# Reshaping a nanobody against a BrnT family toxin

Our target was a BrnT family toxin from Verrucomicrobiota.

Target sequence: MEFDWINSPAGLGDLTPREVEETFEDPFSIRLLPELDDSSDARYFILGRAVSGKLLFTVFWTDGKRYRIIQSRVMTEAEAGFYERKNAELNN

Starting nanobody, numbered sequentially along the chain: QVQLVESGGGSVQAGGSLRLSCAASGYTSSILSTAWFRQAPGKGDERVAVIRIRSGSTNYADSVKGRFTISQDNAKNTVYLQMNSLKPEDTALYYCASADLILGETFYANWGQGTQVTVSS

In silico complex, binder last:
Amino acid sequence: MEFDWINSPAGLGDLTPREVEETFEDPFSIRLLPELDDSSDARYFILGRAVSGKLLFTVFWTDGKRYRIIQSRVMTEAEAGFYERKNAELNN
Amino acid sequence: QVQLVESGGGSVQAGGSLRLSCAASGYTSSILSTAWFRQAPGKGDERVAVIRIRSGSTNYADSVKGRFTISQDNAKNTVYLQMNSLKPEDTALYYCASADLILGETFYANWGQGTQVTVSS
Repeated sequence: MEFDWINSPAGLGDLTPREVEETFEDPFSIRLLPELDDSSDARYFILGRAVSGKLLFTVFWTDGKRYRIIQSRVMTEAEAGFYERKNAELNN
Repeated sequence: QVQLVESGGGSVQAGGSLRLSCAASGYTSSILSTAWFRQAPGKGDERVAVIRIRSGSTNYADSVKGRFTISQDNAKNTVYLQMNSLKPEDTALYYCASADLILGETFYANWGQGTQVTVSS
């Protein structure tokens, strides 16, 4: 997995590139693709947890080998709730 | 959560056929649609076929229309991709994804690991 930070979006705020990369290593991460977005330029969303415990929402493009981060931020309450519910289902 | 497991990939000569299976388990009643995607190295993901579970309606990428058929067996929670008249350019990792209603929108949120299809001349 190779990240393209050279063309990364403006400002991660207080987030670091490493924190964003960590969410892709989260075994409970959730990858979302809007059903209506079937173009070759599709923008994927990932909901994932960094090592610090931060819950991040990240928008990215990928060709399967390279990953270009377009946006990353802390999850909203609704997003975090969905993430936690989905993973609670896995744990009974 | 929904788990998806693909099978049926392999190597075949051009002109041949393969049938891929996507078996779903878990909260399968939440699935609104299931799609097959493919990824060749250096190319973005391509959605090749989709089936809406309730209506049975289907849609295909132009590159596979007339050669691939998506179908379902709801009793087995399984979606199939019948691939006929295979070409070397069909060589890719094929994976299925299922779509759910999430936060008011429909997303592909459940992804299989994929099954490799290799078409040789």

Every structure and outcome here comes from computer prediction of the interface, and none was measured.

## T106→Y

Given T106→Y, the model expected diminished binding. The binder's T106 sat in CDR3, where it packed against the target's loop residue E35 and shared a backbone-to-backbone hydrogen bond with it. Tyrosine kept both interactions, but the binder's framework residue W111 lost its packing against the target's Y44. Perhaps the bulky ring shifted the fit elsewhere. We stayed with the starting design.

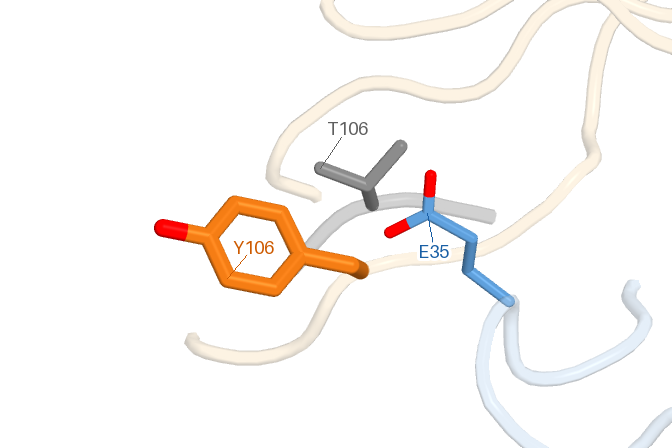
T106→Y beside the target's E35, with the old side chain in gray, the new one in orange and target residues in blue. Throughout, dashed lines are the polar contacts of just the one model drawn; the discussion ignores those that don't recur across predictions.

## T106→S/A109→V

For T106→S/A109→V, the predicted verdict was a greatly impaired binder. The model could no longer place the nanobody reliably. Serine removed a methyl group beside the target's E35, while valine enlarged a CDR3 alanine that had only grazed the target's I30, R31 and L32. Lost packing or new crowding could have been responsible, and this round could not separate them.

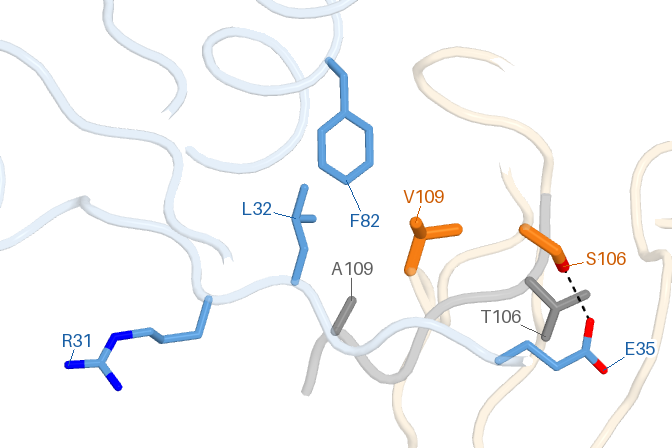
T106→S/A109→V with the target's R31, L32, E35 and F82.

## F107→K

Against this target, F107→K was predicted to bind far worse than the running best. The binder's F107, also in CDR3, had rested on the target's L32, L33, P34 and F45, a hydrophobic patch on its strands. With lysine, no trustworthy pose emerged. A charged amine is costly to take out of water, and this patch presumably offered little in return.

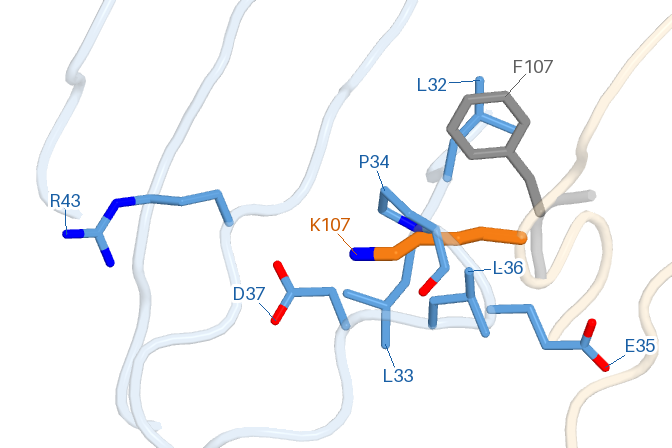
F107→K laid onto the earlier design's pose, near the target's L32 through D37 and R43.

## L101→D

Once L101→D was introduced, binding was expected to fall far below the running best. The binder's L101 had made no lasting contact with the target, yet the aspartate variant had no dependable pose. The contacts did not explain this. One possibility is that leucine helped hold CDR3 in shape, as a residue can without touching the target.

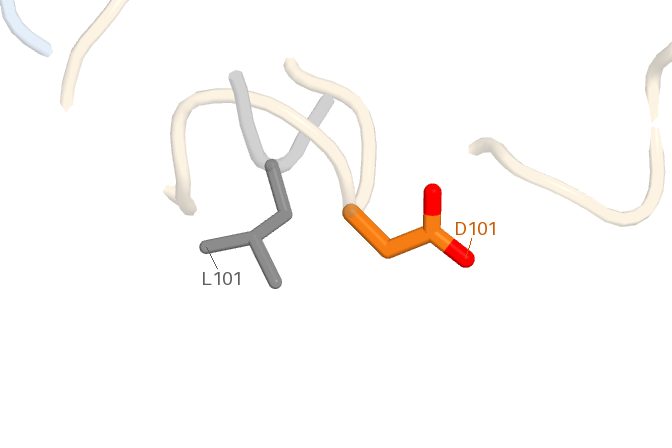
L101→D laid onto the earlier design's pose, with no target residue near enough to draw.

## Y108→L

The computation for Y108→L gave much weaker binding. The binder's Y108, in CDR3, had formed a backbone-to-backbone hydrogen bond with the target's L33 and packed against L33 and E35. With leucine, the placement became uncertain. Leucine has the same backbone groups, so the likelier problem was losing the broad, flat ring that may have supported that pairing.

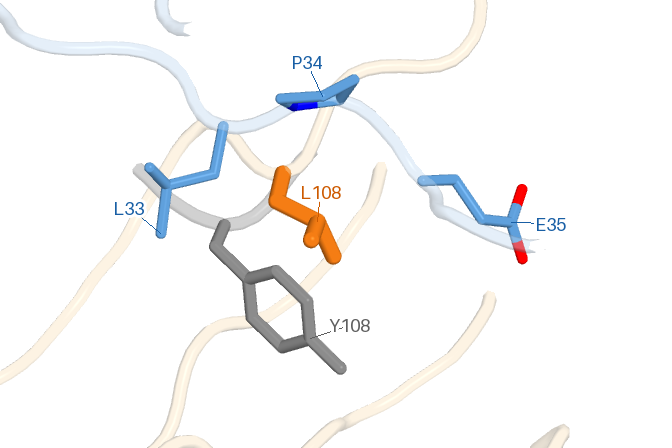
Y108→L with the target's L33, P34 and E35.

## T106→S/A109→L

Modelled with the target, T106→S/A109→L seemed a far weaker binder. The threonine against the target's E35 was again trimmed, and the alanine near I30, R31 and L32 grew further. Again the model settled on no convincing arrangement. Both paired variants contained serine, so we could not conclude that binder position 109 had to stay small. The starting design remained the running best.

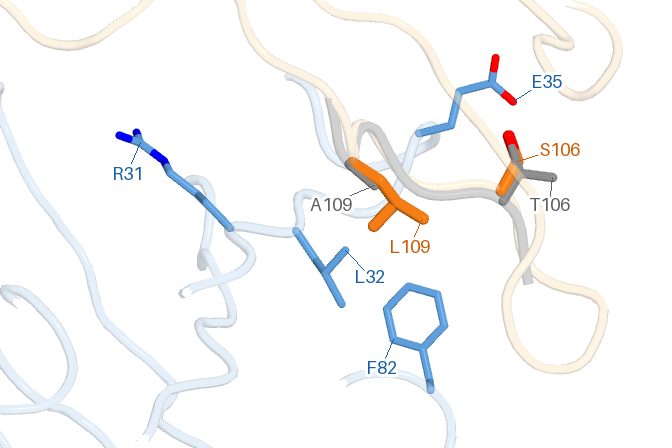
T106→S/A109→L laid onto the earlier design's pose, with the target's R31, L32, E35 and F82.

## T106→I/F107→L

Given T106→I/F107→L, the model expected improved binding. The binder's I106 kept the backbone hydrogen bond and packing with the target's E35. Its L107 still lay against the target's L32 and P34, though it no longer reached L33 or F45, and the binder's W111 stopped packing on the target's R31.

So a shorter list of contacts came with a better prediction. Isoleucine keeps threonine's branching next to the backbone but is wholly nonpolar, which may have suited the carbon stretch of E35. Leucine kept position 107 hydrophobic. This round could credit neither swap alone, and we carried both forward as the running best.

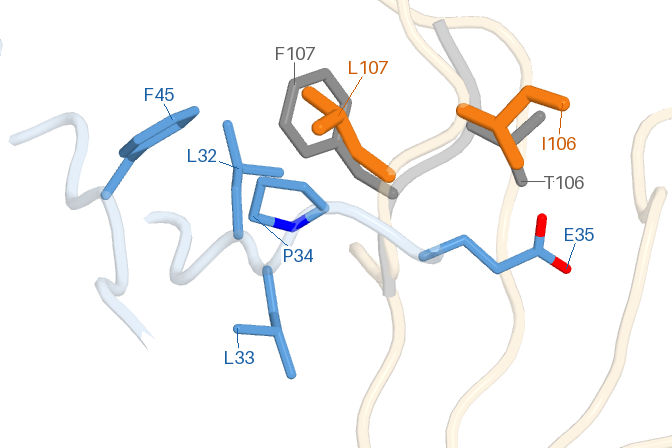
T106→I/F107→L with the target's L32, L33, P34, E35 and F45.

## Y108→I

The predicted verdict on Y108→I was a severely impaired binder. Where tyrosine had lain against the target's L33 and E35, isoleucine left the model unsure how the proteins met. A second aliphatic side chain had now fared badly here, suggesting that hydrophobicity could not stand in for the ring's shape.

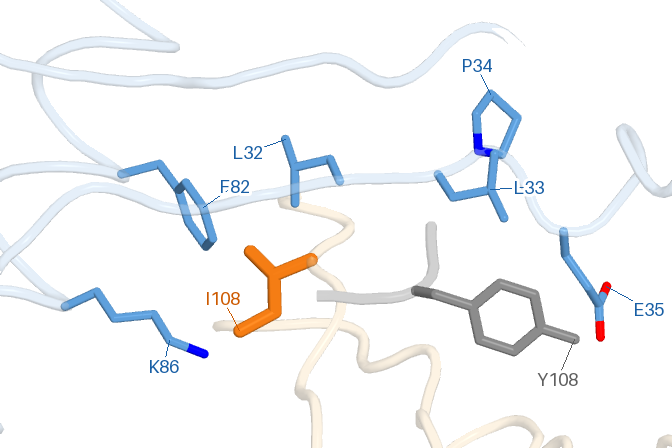
Y108→I laid onto the earlier design's pose, with the target's L32 through E35, F82 and K86.

## L107→R

L107→R was predicted to bind the target far worse than the running best. Leucine's packing on the target's L32 and P34 gave way to an unresolved pose. As with lysine, the likely trouble was a long, positively charged side chain on a nonpolar surface.

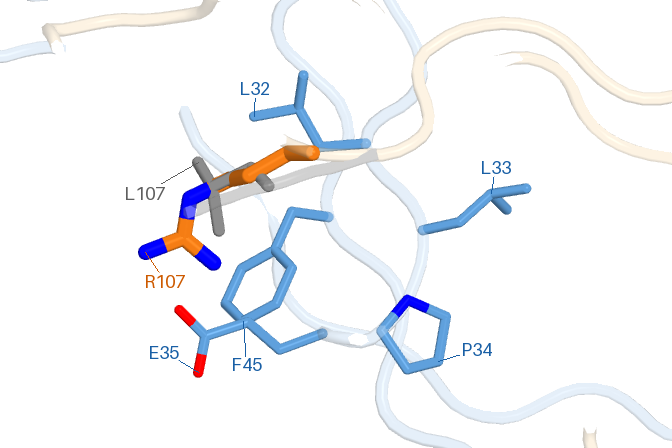
L107→R with the target's L32, L33, P34, E35 and F45.

## L103→A

With L103→A, binding was expected to drop sharply from the running best. The binder's L103, in CDR3, had packed against A78 and E79 on a target helix, and the alanine variant could not be docked with any certainty. A lone methyl group probably could not span that gap, which suggested that the helix contact mattered alongside the strand contacts.

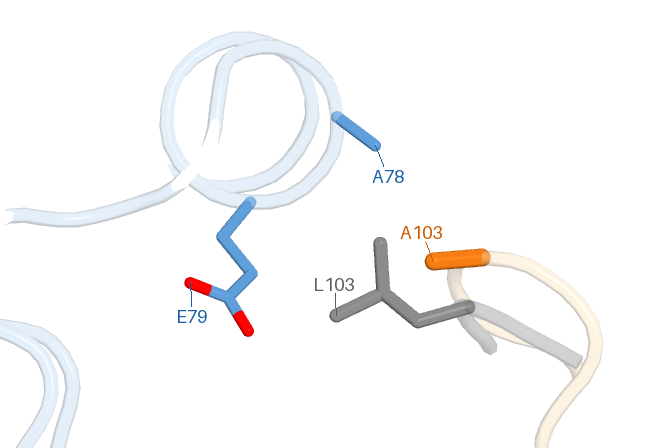
L103→A with the target's A78 and E79.

## L107→I

For L107→I, we computed much weaker binding. Leucine had fitted against the target's L32 and P34, but its isomer produced no reliable complex. The two have the same size and similar hydrophobicity, which pointed to shape. Isoleucine branches at the beta carbon, right beside the backbone, whereas leucine and phenylalanine branch one carbon farther out.

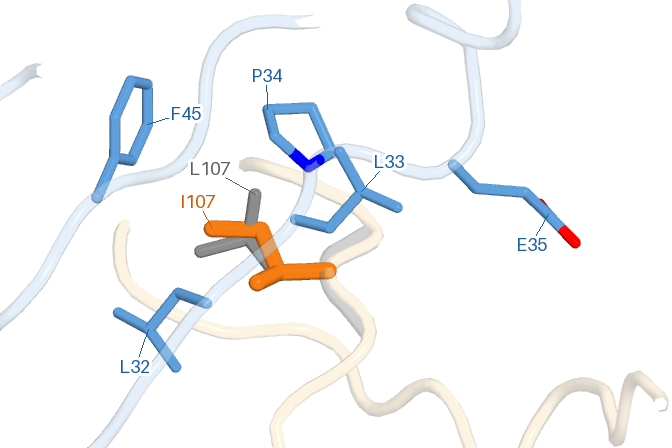
L107→I with the target's L32, L33, P34, E35 and F45.

## L107→V

In the modelled complex, L107→V appeared to be a far weaker binder. It too lacked a credible pose in which to pack on the target's L32 and P34. Valine is beta-branched and also shorter than leucine, so it fitted the idea that this site needed nonpolar bulk farther from the backbone. We kept leucine.

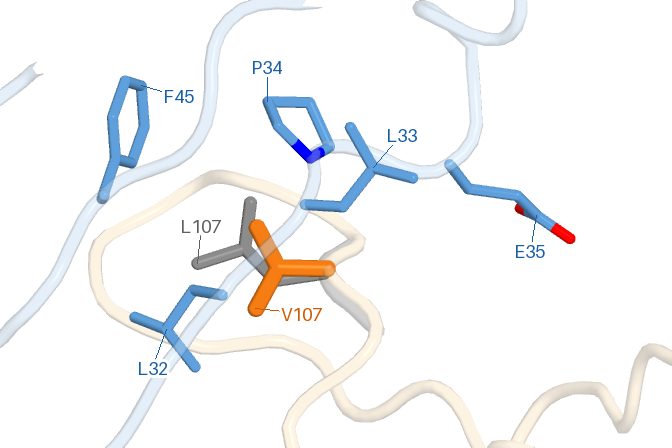
L107→V with the target's L32, L33, P34, E35 and F45.

## N110→D

Given N110→D, the model expected better binding. The binder's N110, in CDR3, had hydrogen-bonded to K86 on a target helix, and aspartate turned that into a salt bridge. It is nearly the same size as asparagine, so it probably added charge attraction with little disturbance to the fit. D110 joined I106 and L107 in the running best.

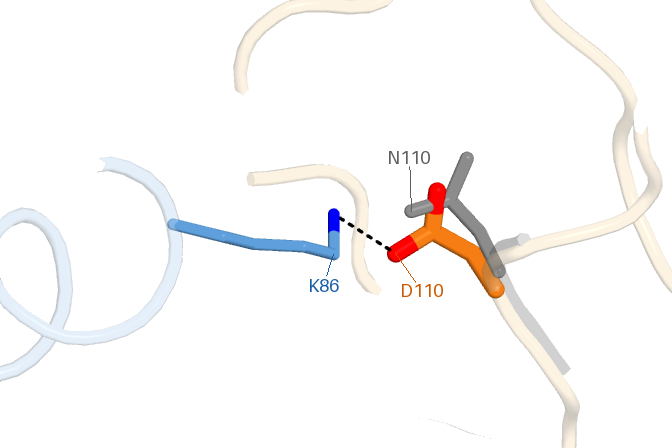
N110→D beside the target's K86.

## D110→F

For D110→F, the predicted verdict was a badly impaired binder. The salt bridge to the target's K86 disappeared, and phenylalanine found no consistent contact to replace it. Taken together, the three residues tried here suggested that the lysine favored a polar partner, preferably a negative one. Aspartate stayed.

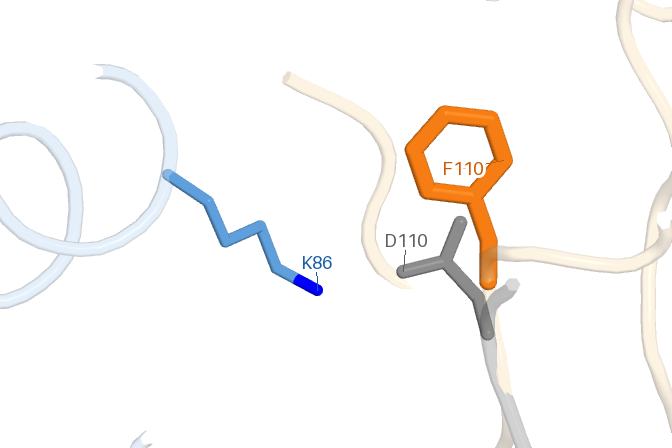
D110→F beside the target's K86.

## Y108→F

Y108→F was predicted to bind the target better than the running best. Phenylalanine preserved the backbone hydrogen bond to the target's L33 and the packing on L33 and E35. Set beside leucine and isoleucine, it suggested that the ring mattered and the hydroxyl was dispensable.

Contacts also moved elsewhere. The binder's framework R47 gained hydrogen bonds to the backbone of the target's P34 and D37, while giving up its salt bridge with D38. The binder's S33, in CDR1, lost its hydrogen bond to the target's E35. Removing the hydroxyl may have let that target loop settle differently, though the contacts did not show which change mattered. We carried F108 into the running best.

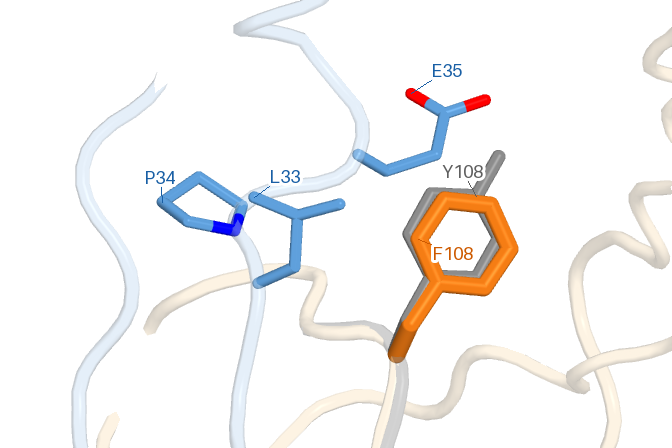
Y108→F with the target's L33, P34 and E35.

## I106→T

Once I106→T restored the original residue, binding was expected to fall far below the running best. Isoleucine had packed on the target's E35 and paired with its backbone, while threonine left the pose in doubt. This swap isolated position 106 and showed that isoleucine mattered in this modelled design, perhaps through its extra nonpolar surface. Threonine had supported a pose at the start, so its effect seemed to depend on the swaps made since. We kept isoleucine.

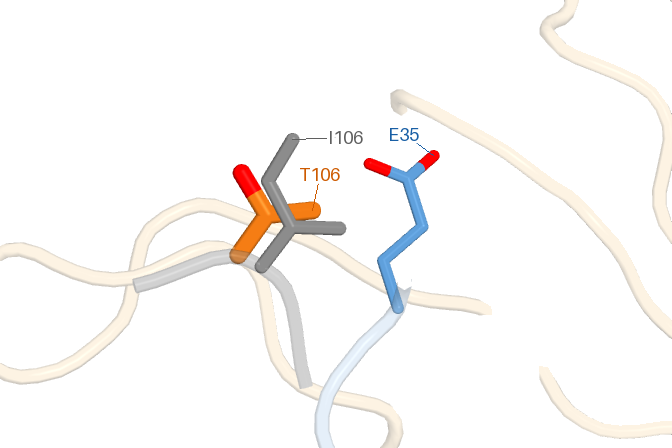
I106→T beside the target's E35.

## The final design

The best design overall carried T106→I/F107→L/Y108→F/N110→D, all in CDR3. It was predicted to bind far better than the starting nanobody, with a confidently modelled interface.

Final sequence: QVQLVESGGGSVQAGGSLRLSCAASGYTSSILSTAWFRQAPGKGDERVAVIRIRSGSTNYADSVKGRFTISQDNAKNTVYLQMNSLKPEDTALYYCASADLILGEILFADWGQGTQVTVSS

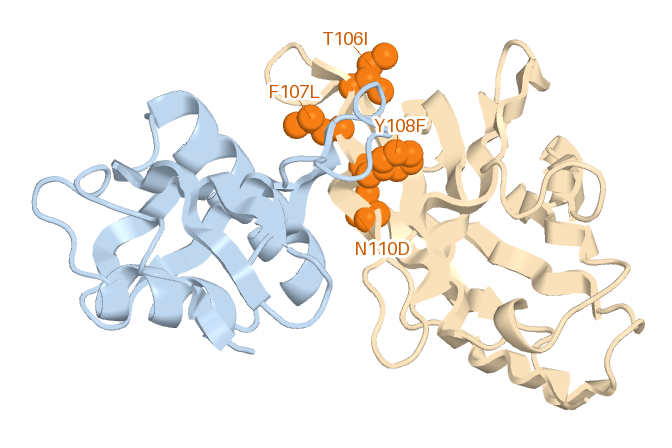
The whole final complex, with the target in pale blue, the binder in pale orange and the side chains changed from the start as orange spheres.

## What this target wants from a binder

The predictions favored a CDR3 lying along the target's L32 through E35, with binder positions 106 and 108 pairing backbone to backbone with E35 and L33. They preferred isoleucine at 106 and an aromatic ring at 108, best without a hydroxyl. At 107 they accepted leucine or phenylalanine against the target's L32 and P34. On the target's helical surface, they favored the binder's L103 against A78 and E79, and its D110 opposite K86.

Other modelled contacts persisted but were never tested by swaps. The binder's R47 and R52 engaged the target's acidic loop around E35, its F37 and W111 packed on L33, and its I102 packed on F82.

The predictions argued against positive charge or beta-branching at binder position 107, aliphatic replacements at 108, alanine at 103 and phenylalanine at 110. They also disfavored tyrosine or a return to threonine at 106, serine there combined with a larger residue at 109, and aspartate at 101, even though that position made no steady contact. What they favored were modest changes in shape and charge that preserved the backbone pairing.